Designing a minibinder against A8XHQ1

The target is the protein with UniProt accession A8XHQ1.

Target sequence: MVQIWQMEPYPCGDPRLPHHLFPPKKITPDELSKRTGTLYWKLDTLDQVALAKRLTTLKLEHNFKKEDIFTLDAETTANFDDKIEELFEESSVPFEQARMIIEGSAYYDVEDKNGQWVRIFCEYGDLILIPSNTCFRFTTTPKNFVKMRRFYKEEEGN

Starting binder: SKTYRITIRFEVDSPLEALEKAELFLILLAYIAREHGLTIRVEIRVTEDGKITIRFEIEGVSEEVAREIAELIREYFPDAEVTIRKE

Predicted structure:
Amino acid sequence: MVQIWQMEPYPCGDPRLPHHLFPPKKITPDELSKRTGTLYWKLDTLDQVALAKRLTTLKLEHNFKKEDIFTLDAETTANFDDKIEELFEESSVPFEQARMIIEGSAYYDVEDKNGQWVRIFCEYGDLILIPSNTCFRFTTTPKNFVKMRRFYKEEEGN
Amino acid sequence: SKTYRITIRFEVDSPLEALEKAELFLILLAYIAREHGLTIRVEIRVTEDGKITIRFEIEGVSEEVAREIAELIREYFPDAEVTIRKE
């Protein structure tokens, strides 16, 4: 079950800590979609044919024609601390994008219509789609390791 | 670091089926990259008249590993034109 929660309003300290409210306020994928437009799927990575058909359909529906395999790992990534800090800077782009976690874990934060932040705990098999013009930011968990497939539209990559 | 560009070009009768086959290979390749720490970028382009071009950029591998990956691609896509270029 994917874990999604409301972030505390003024998070400080290490971004890789949970930063949930006290008590925690969990939200559902439906609430995530209503508040931020962000979509979530748990993909069946054990049935590779079904996964291939599902990802092909997703790519066609959203015109995703580019992708990469992105790795962030404290043990092997040069200048990991600087890179993780840079990736946590708030970002917004005029195109939708998708992320599928294939190993490890990460947090994706998305800002809702009221300026409140929601944190998505993304693990193996999780896929999220962030709509255009949505403010987001990214970090790992304290395990400092994630591998993911990142999907882009052709216009944004070239 | 060394970057190899491997390009696959082929004609398709069924673009949907060909794209699904390509995606199944990408799932396999992502799994291999996960196990061996490879950095791979992929671009998929369907040109006019239905040809498919898939471009892989593979970083941090030897020429031998790049050729082994290209040979795996040729086995998976026997009718495709495959080229390898060192950047």
């Amino acid at each position: 079950m994917v874990q999604i929660w409301q972030m505390e309003p003024y998070p400080c300290g290490d971004p890789r800590l949970p930063h949930h409210l006290f008590p925690p306020k969990k939200i559902t994928p439906d609430e995530l979609s209503k508040r931020t437009g962000t979509l979530y799927w748990k993909l069946d990575t054990l049935d590779q044919v079904a996964l291939a058909k599902r990802l092909t359909t997703l790519k066609l529906e959203h015109n995703f024609k580019k992708e990469d395999i992105f790795t962030l790992d404290a043990e092997t990534t040069a200048n990991f601390d600087d890179k993780i800090e840079e990736l946590f800077e708030e970002s917004s782009v005029p195109f939708e994008q998708a992320r599928m976690i294939i190993e490890g874990s990460a947090y994706y934060d998305v800002e809702d219509k009221n300026g409140q932040w929601v944190r998505i705990f993304c693990e193996y098999g999780d896929l999220i789609l962030i709509p255009s013009n949505t403010c987001f930011r990214f970090t790992t968990t304290p395990k400092n390791f994630v591998k993911m497939r990142r999907f882009y539209k052709e216009e944004e990559g070239n | 670091s060394k970057t190899y560009r491997i390009t696959i070009r082929f004609e398709v009768d069924s673009p949907l089926e060909a794209l699904e086959k390509a995606e199944l290979f990408l799932i396999l390749l992502a799994y291999i990259a996960r196990e061996h720490g490879l950095t791979i970028r992929v671009e998929i382009r369907v040109t006019e008249d239905g040809k498919i071009t898939i471009r892989f950029e593979i970083e941090g591998v030897s020429e031998e590993v790049a050729r082994e990956i290209a040979e795996l691609i040729r086995e998976y896509f026997p009718d495709a034109e495959v080229t390898i270029r060192k950047e």

All structures and binding outcomes here are computed rather than measured.

The first candidate changes E to W at position 23, I to Q at 27 and R to H at 45. In terms of binding the target, these substitutions presumably make the binder inferior to the starting design. In the binder's first helix, E23 had formed salt bridges with target K59 and R149, and I27 had rested against target Q48, L51 and A52. On its second strand, R45 had paired with target E154. The candidate cannot be placed reliably on the target. Lost charge pairing or nonpolar contact could be responsible, but no substitution is isolated.

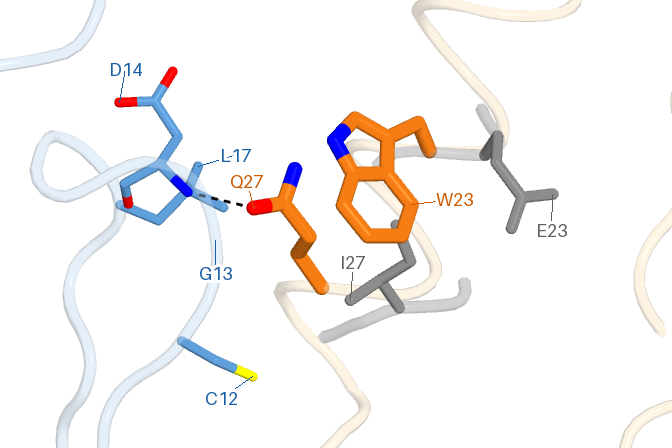
I to Q at 27 and E to W at 23, with the old binder overlaid on the new pose, old side chains gray, new ones orange, and target C12, G13, D14 and L17 blue. The close-ups each come from a single predicted structure, whose polar contacts are dashed; a bond that most other predictions lack is treated as absent in the text.

T to E at position 7 likely gives a poorer binder than the running best, still the starting design. Binder T7, on the first strand, has no lasting target contact, so contacts do not explain why the binding pose becomes uncertain.

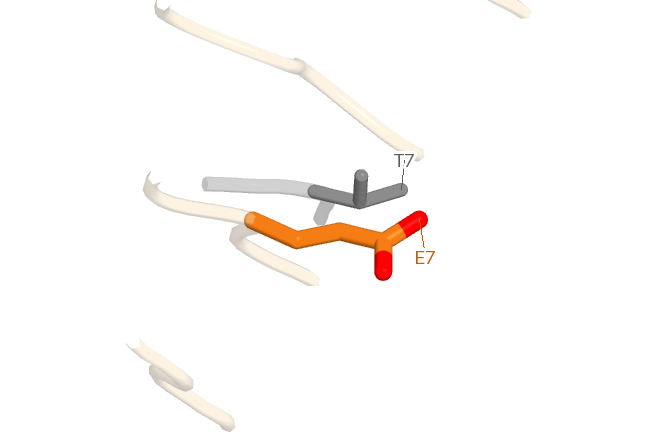
T to E at 7, with no target residue near enough to draw.

With T to E at position 7 and H to Y at 36 installed, the binder is predicted to prove inferior. Binder H36, in the first helix, also lacks a steady target partner. The pose is again uncertain, so the tyrosine does not rescue the glutamate.

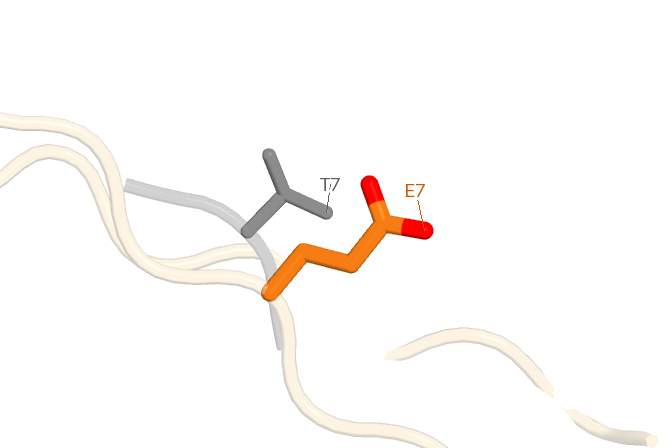
T to E at 7, with the old binder overlaid on the new pose and no target residue nearby.

S to D at position 14 presumably makes binding far superior, and this candidate becomes the running best. Neither residue holds a target contact from this binder loop. Elsewhere, binder A30 now meets target I69 and makes a backbone hydrogen bond to target K147, while binder R34 leaves target E103 and binder V42 loses its packing against target E67. The effect may be indirect, as these shifts do not clearly explain it.

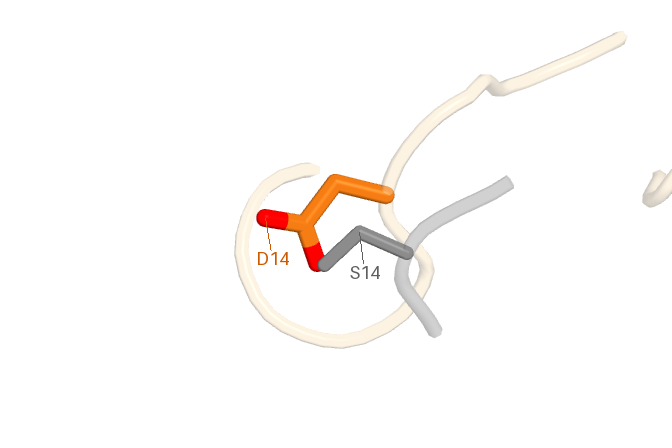
S to D at 14, with no target residue near enough to draw.

L to K at position 28, A to V at 30 and E to K at 81 likely leave binding on par with the running best, and are not kept. Binder K28 hydrogen bonds to target Q48, which leucine only grazed. Binder V30 retains target I69 but loses R149 and the bond to K147, while position 81 stays out of contact. The salt bridge from binder R34 to target E103 returns, so gains and losses may cancel.

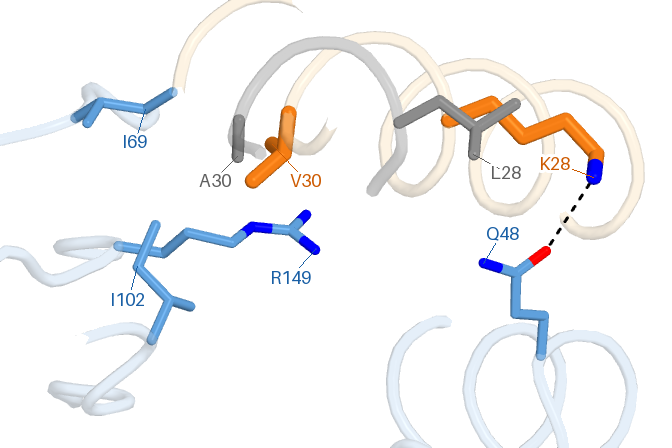
A to V at 30 and L to K at 28, with target Q48, I69, I102 and R149.

With T to E at position 83 installed, the binder is expected to prove equivalent, and the running best stands. This site on the binder's fourth strand has no steady target contact before or after. Elsewhere the helix trades contacts: binder A33 replaces A30 against target I69, the bond from A30 to target K147 goes, and binder R34 regains target E103.

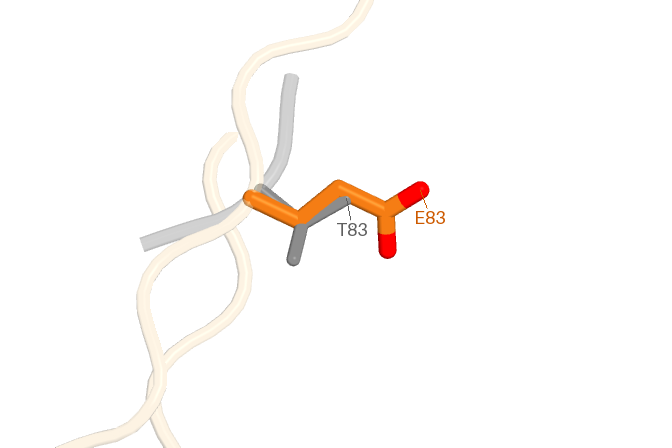
T to E at 83, with no target residue near enough to draw.

The next candidate changes F to I at position 10, D to S at 14, Y to E at 31 and V to E at 46. Its predicted binding is far inferior to the running best, and no dependable pose emerges. Binder Y31, in the first helix, had hydrogen bonded to target Y124 and K147, while the other sites had no stable contacts. Losing Y31 or undoing D14 may contribute, but their effects cannot be separated.

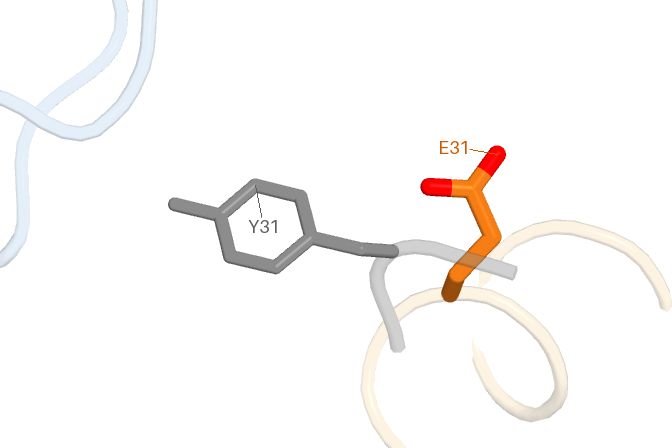
Y to E at 31, with the old binder overlaid on the new pose and no target residue nearby.

L to M at position 26, L to K at 28, Y to E at 31 and V to E at 46 likely give a binder on par with the running best, which stays. Binder M26, like the leucine, only brushes target E67 and R149, and position 46 remains unengaged. Binder K28 and E31 both hydrogen bond to target Q48, whose amide can both accept and donate. This may offset the lost contacts of binder Y31 and A30.

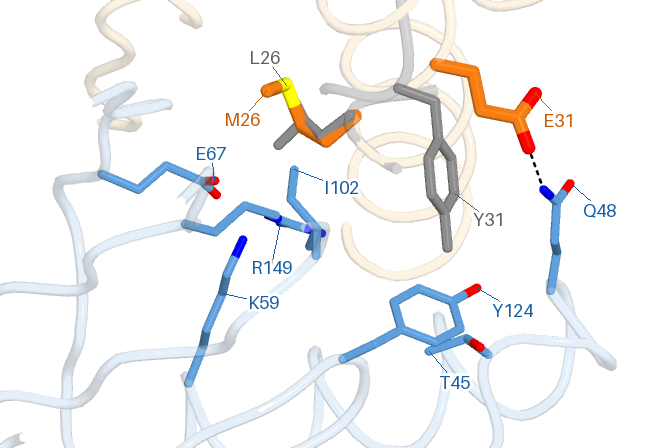
Y to E at 31 and L to M at 26, with target T45, Q48, K59, E67, I102, Y124 and R149.

With L to Y at position 24 and Y to E at 31 installed, the binder is predicted to prove far inferior. Binder Y24 lies against target Q48 and A52, as leucine did. Binder E31 gives up the tyrosine's hydrogen bonds and merely skims target Q48 and Y124, and binder E20 and A30 lose contacts too. Perhaps the larger ring unsettles the helix, or E31 needs K28 nearby.

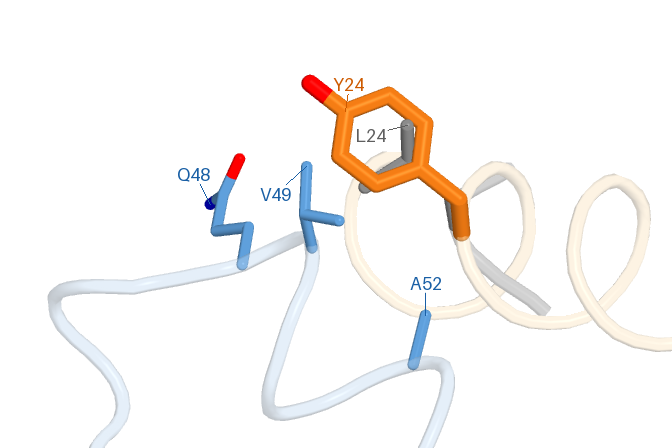
L to Y at 24, with target Q48, V49 and A52.

Now take F to I at position 10, L to M at 26, A to V at 30, R to Y at 41 and F to W at 56. Together they presumably make binding far superior, and all pass into the running best. Binder M26 settles against target I69 and R149, where leucine made only glancing contacts, and binder V30 reaches target I102 in place of I69 while keeping R149. Binder Y41 removes a positive charge near target K66, and strand positions 10 and 56 stay off the interface. Binder L19 also gains contact with target L60. Fuller nonpolar packing is a plausible reason, though the credit belongs to the group.

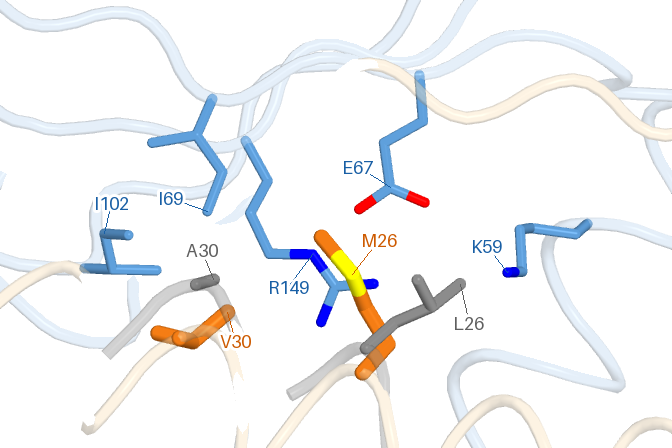
A to V at 30 and L to M at 26, with target K59, E67, I69, I102 and R149.

E to L at position 23 likely gives a far poorer binder than the running best. Binder E23 had touched target A52 and L55 and paired with K59 and R149. Leucine can offer nonpolar contact but no charge, and the pose becomes unreliable. This lone substitution suggests that the salt bridges outweigh any repulsion from nearby target E67, which also fits the candidate carrying tryptophan here.

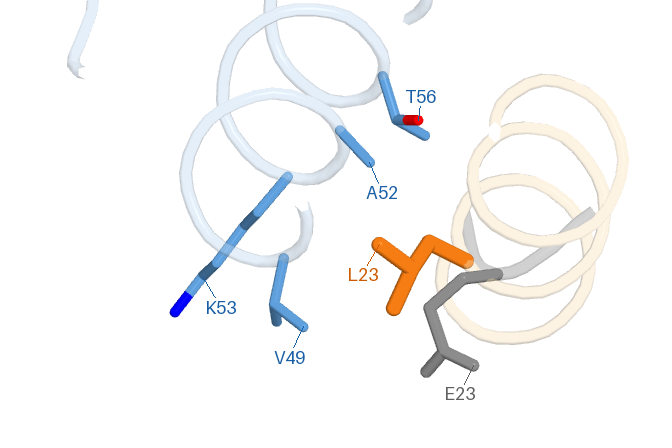
E to L at 23, with the old binder overlaid on the new pose, and target V49, A52, K53 and T56.

With Y to R at position 41 installed, the binder is expected to prove equivalent, so Y41 stays. Either side chain only grazes the target strand around E67 and D68. This reversal suggests that the tyrosine contributed little to the earlier gain.

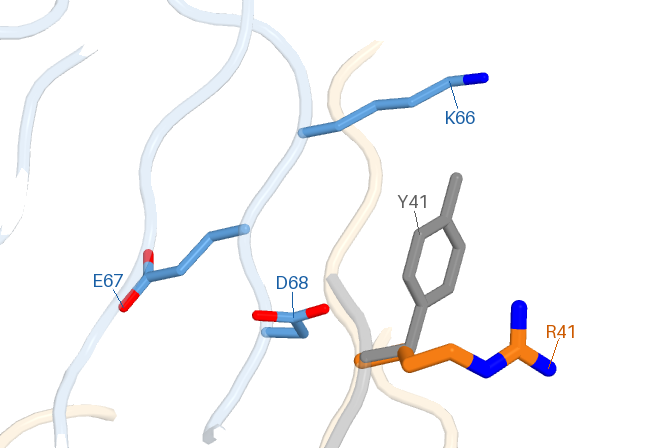
Y to R at 41, with target K66, E67 and D68.

Another candidate changes V to F at position 12, D to S at 14, L to K at 28, Y to E at 31 and I to L at 32. Its predicted binding is slightly superior, and it becomes the running best. Binder K28 and E31 again hydrogen bond to target Q48, replacing a faint leucine contact and the bond Y31 had been making to the backbone of target T45. Binder R34 exchanges its salt bridge with target E103 for a bond to the backbone of I102, and binder M26 leaves target R149. Positions 12, 14 and 32 have no steady contacts. No single substitution can be credited, but binder D14 appears dispensable in this setting.

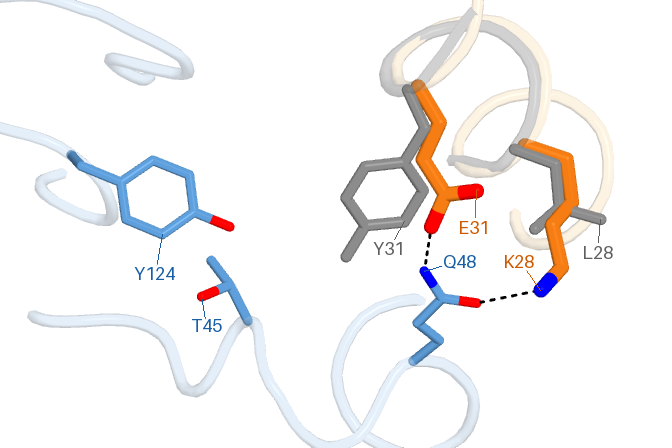
Y to E at 31 and L to K at 28, with target T45, Q48 and Y124.

I to Q at position 27 and R to D at 34 likely give a poorer binder than the running best. Binder Q27 still touches target Q48 and L51 and bonds to the Q48 backbone, but loses A52. Binder D34 trades the bond to target I102 for a salt bridge with K147, close to the negative E103. Binder K28 also releases target Q48, and binder V30 shifts from target I102 and R149 to I69. A polar group in a largely nonpolar site, charge repulsion, or both may outweigh the new bonds.

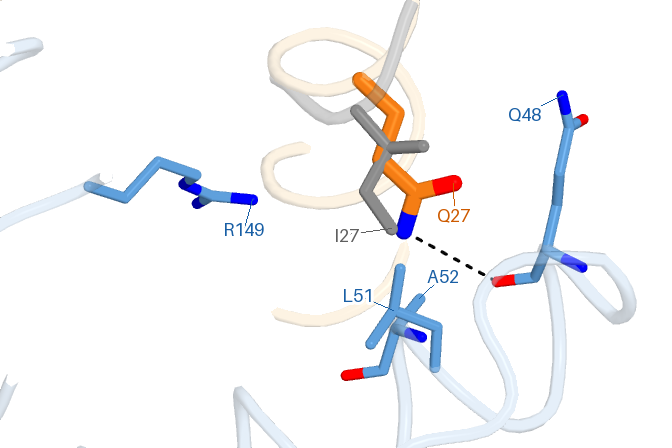
I to Q at 27, with target Q48, L51, A52 and R149.

The best design overall is the thirteenth candidate, with a confidently modelled interface and far better predicted binding than the start: SKTYRITIRIEFDSPLEALEKAELFMIKLVELAREHGLTIYVEIRVTEDGKITIRWEIEGVSEEVAREIAELIREYFPDAEVTIRKE

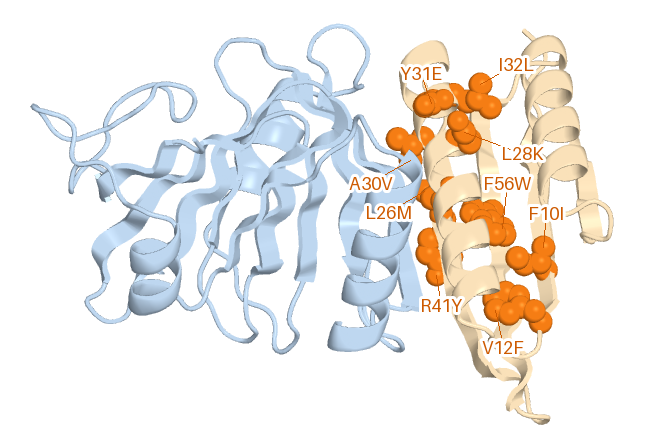
The whole final complex, with the target pale blue, the binder pale orange and side chains that differ from the start as orange spheres.

The predictions favor a binder that presents a helix and a strand to this target. On the helix, the clearest preference is for glutamate at 23, paired with target K59 and R149. Around it, the favored design sets nonpolar side chains against the target: L19 on target L60, L24 and I27 on the target patch around Q48 and A52, M26 on target I69, and V30 on target I102. Binder E20 lies against target K53 and T56, binder K28 and E31 hydrogen bond to target Q48, and binder R34 reaches the backbone of target I102. On the strand, binder I40, V42 and I44 pair backbone to backbone with target I69, E67 and K65, while position 41 accepts tyrosine or arginine.

The predictions disfavor a nonpolar residue at binder position 23 and, for reasons the contacts do not show, glutamate at 7. They also disfavor tyrosine at 24 combined with glutamate at 31, and glutamine at 27 combined with aspartate at 34.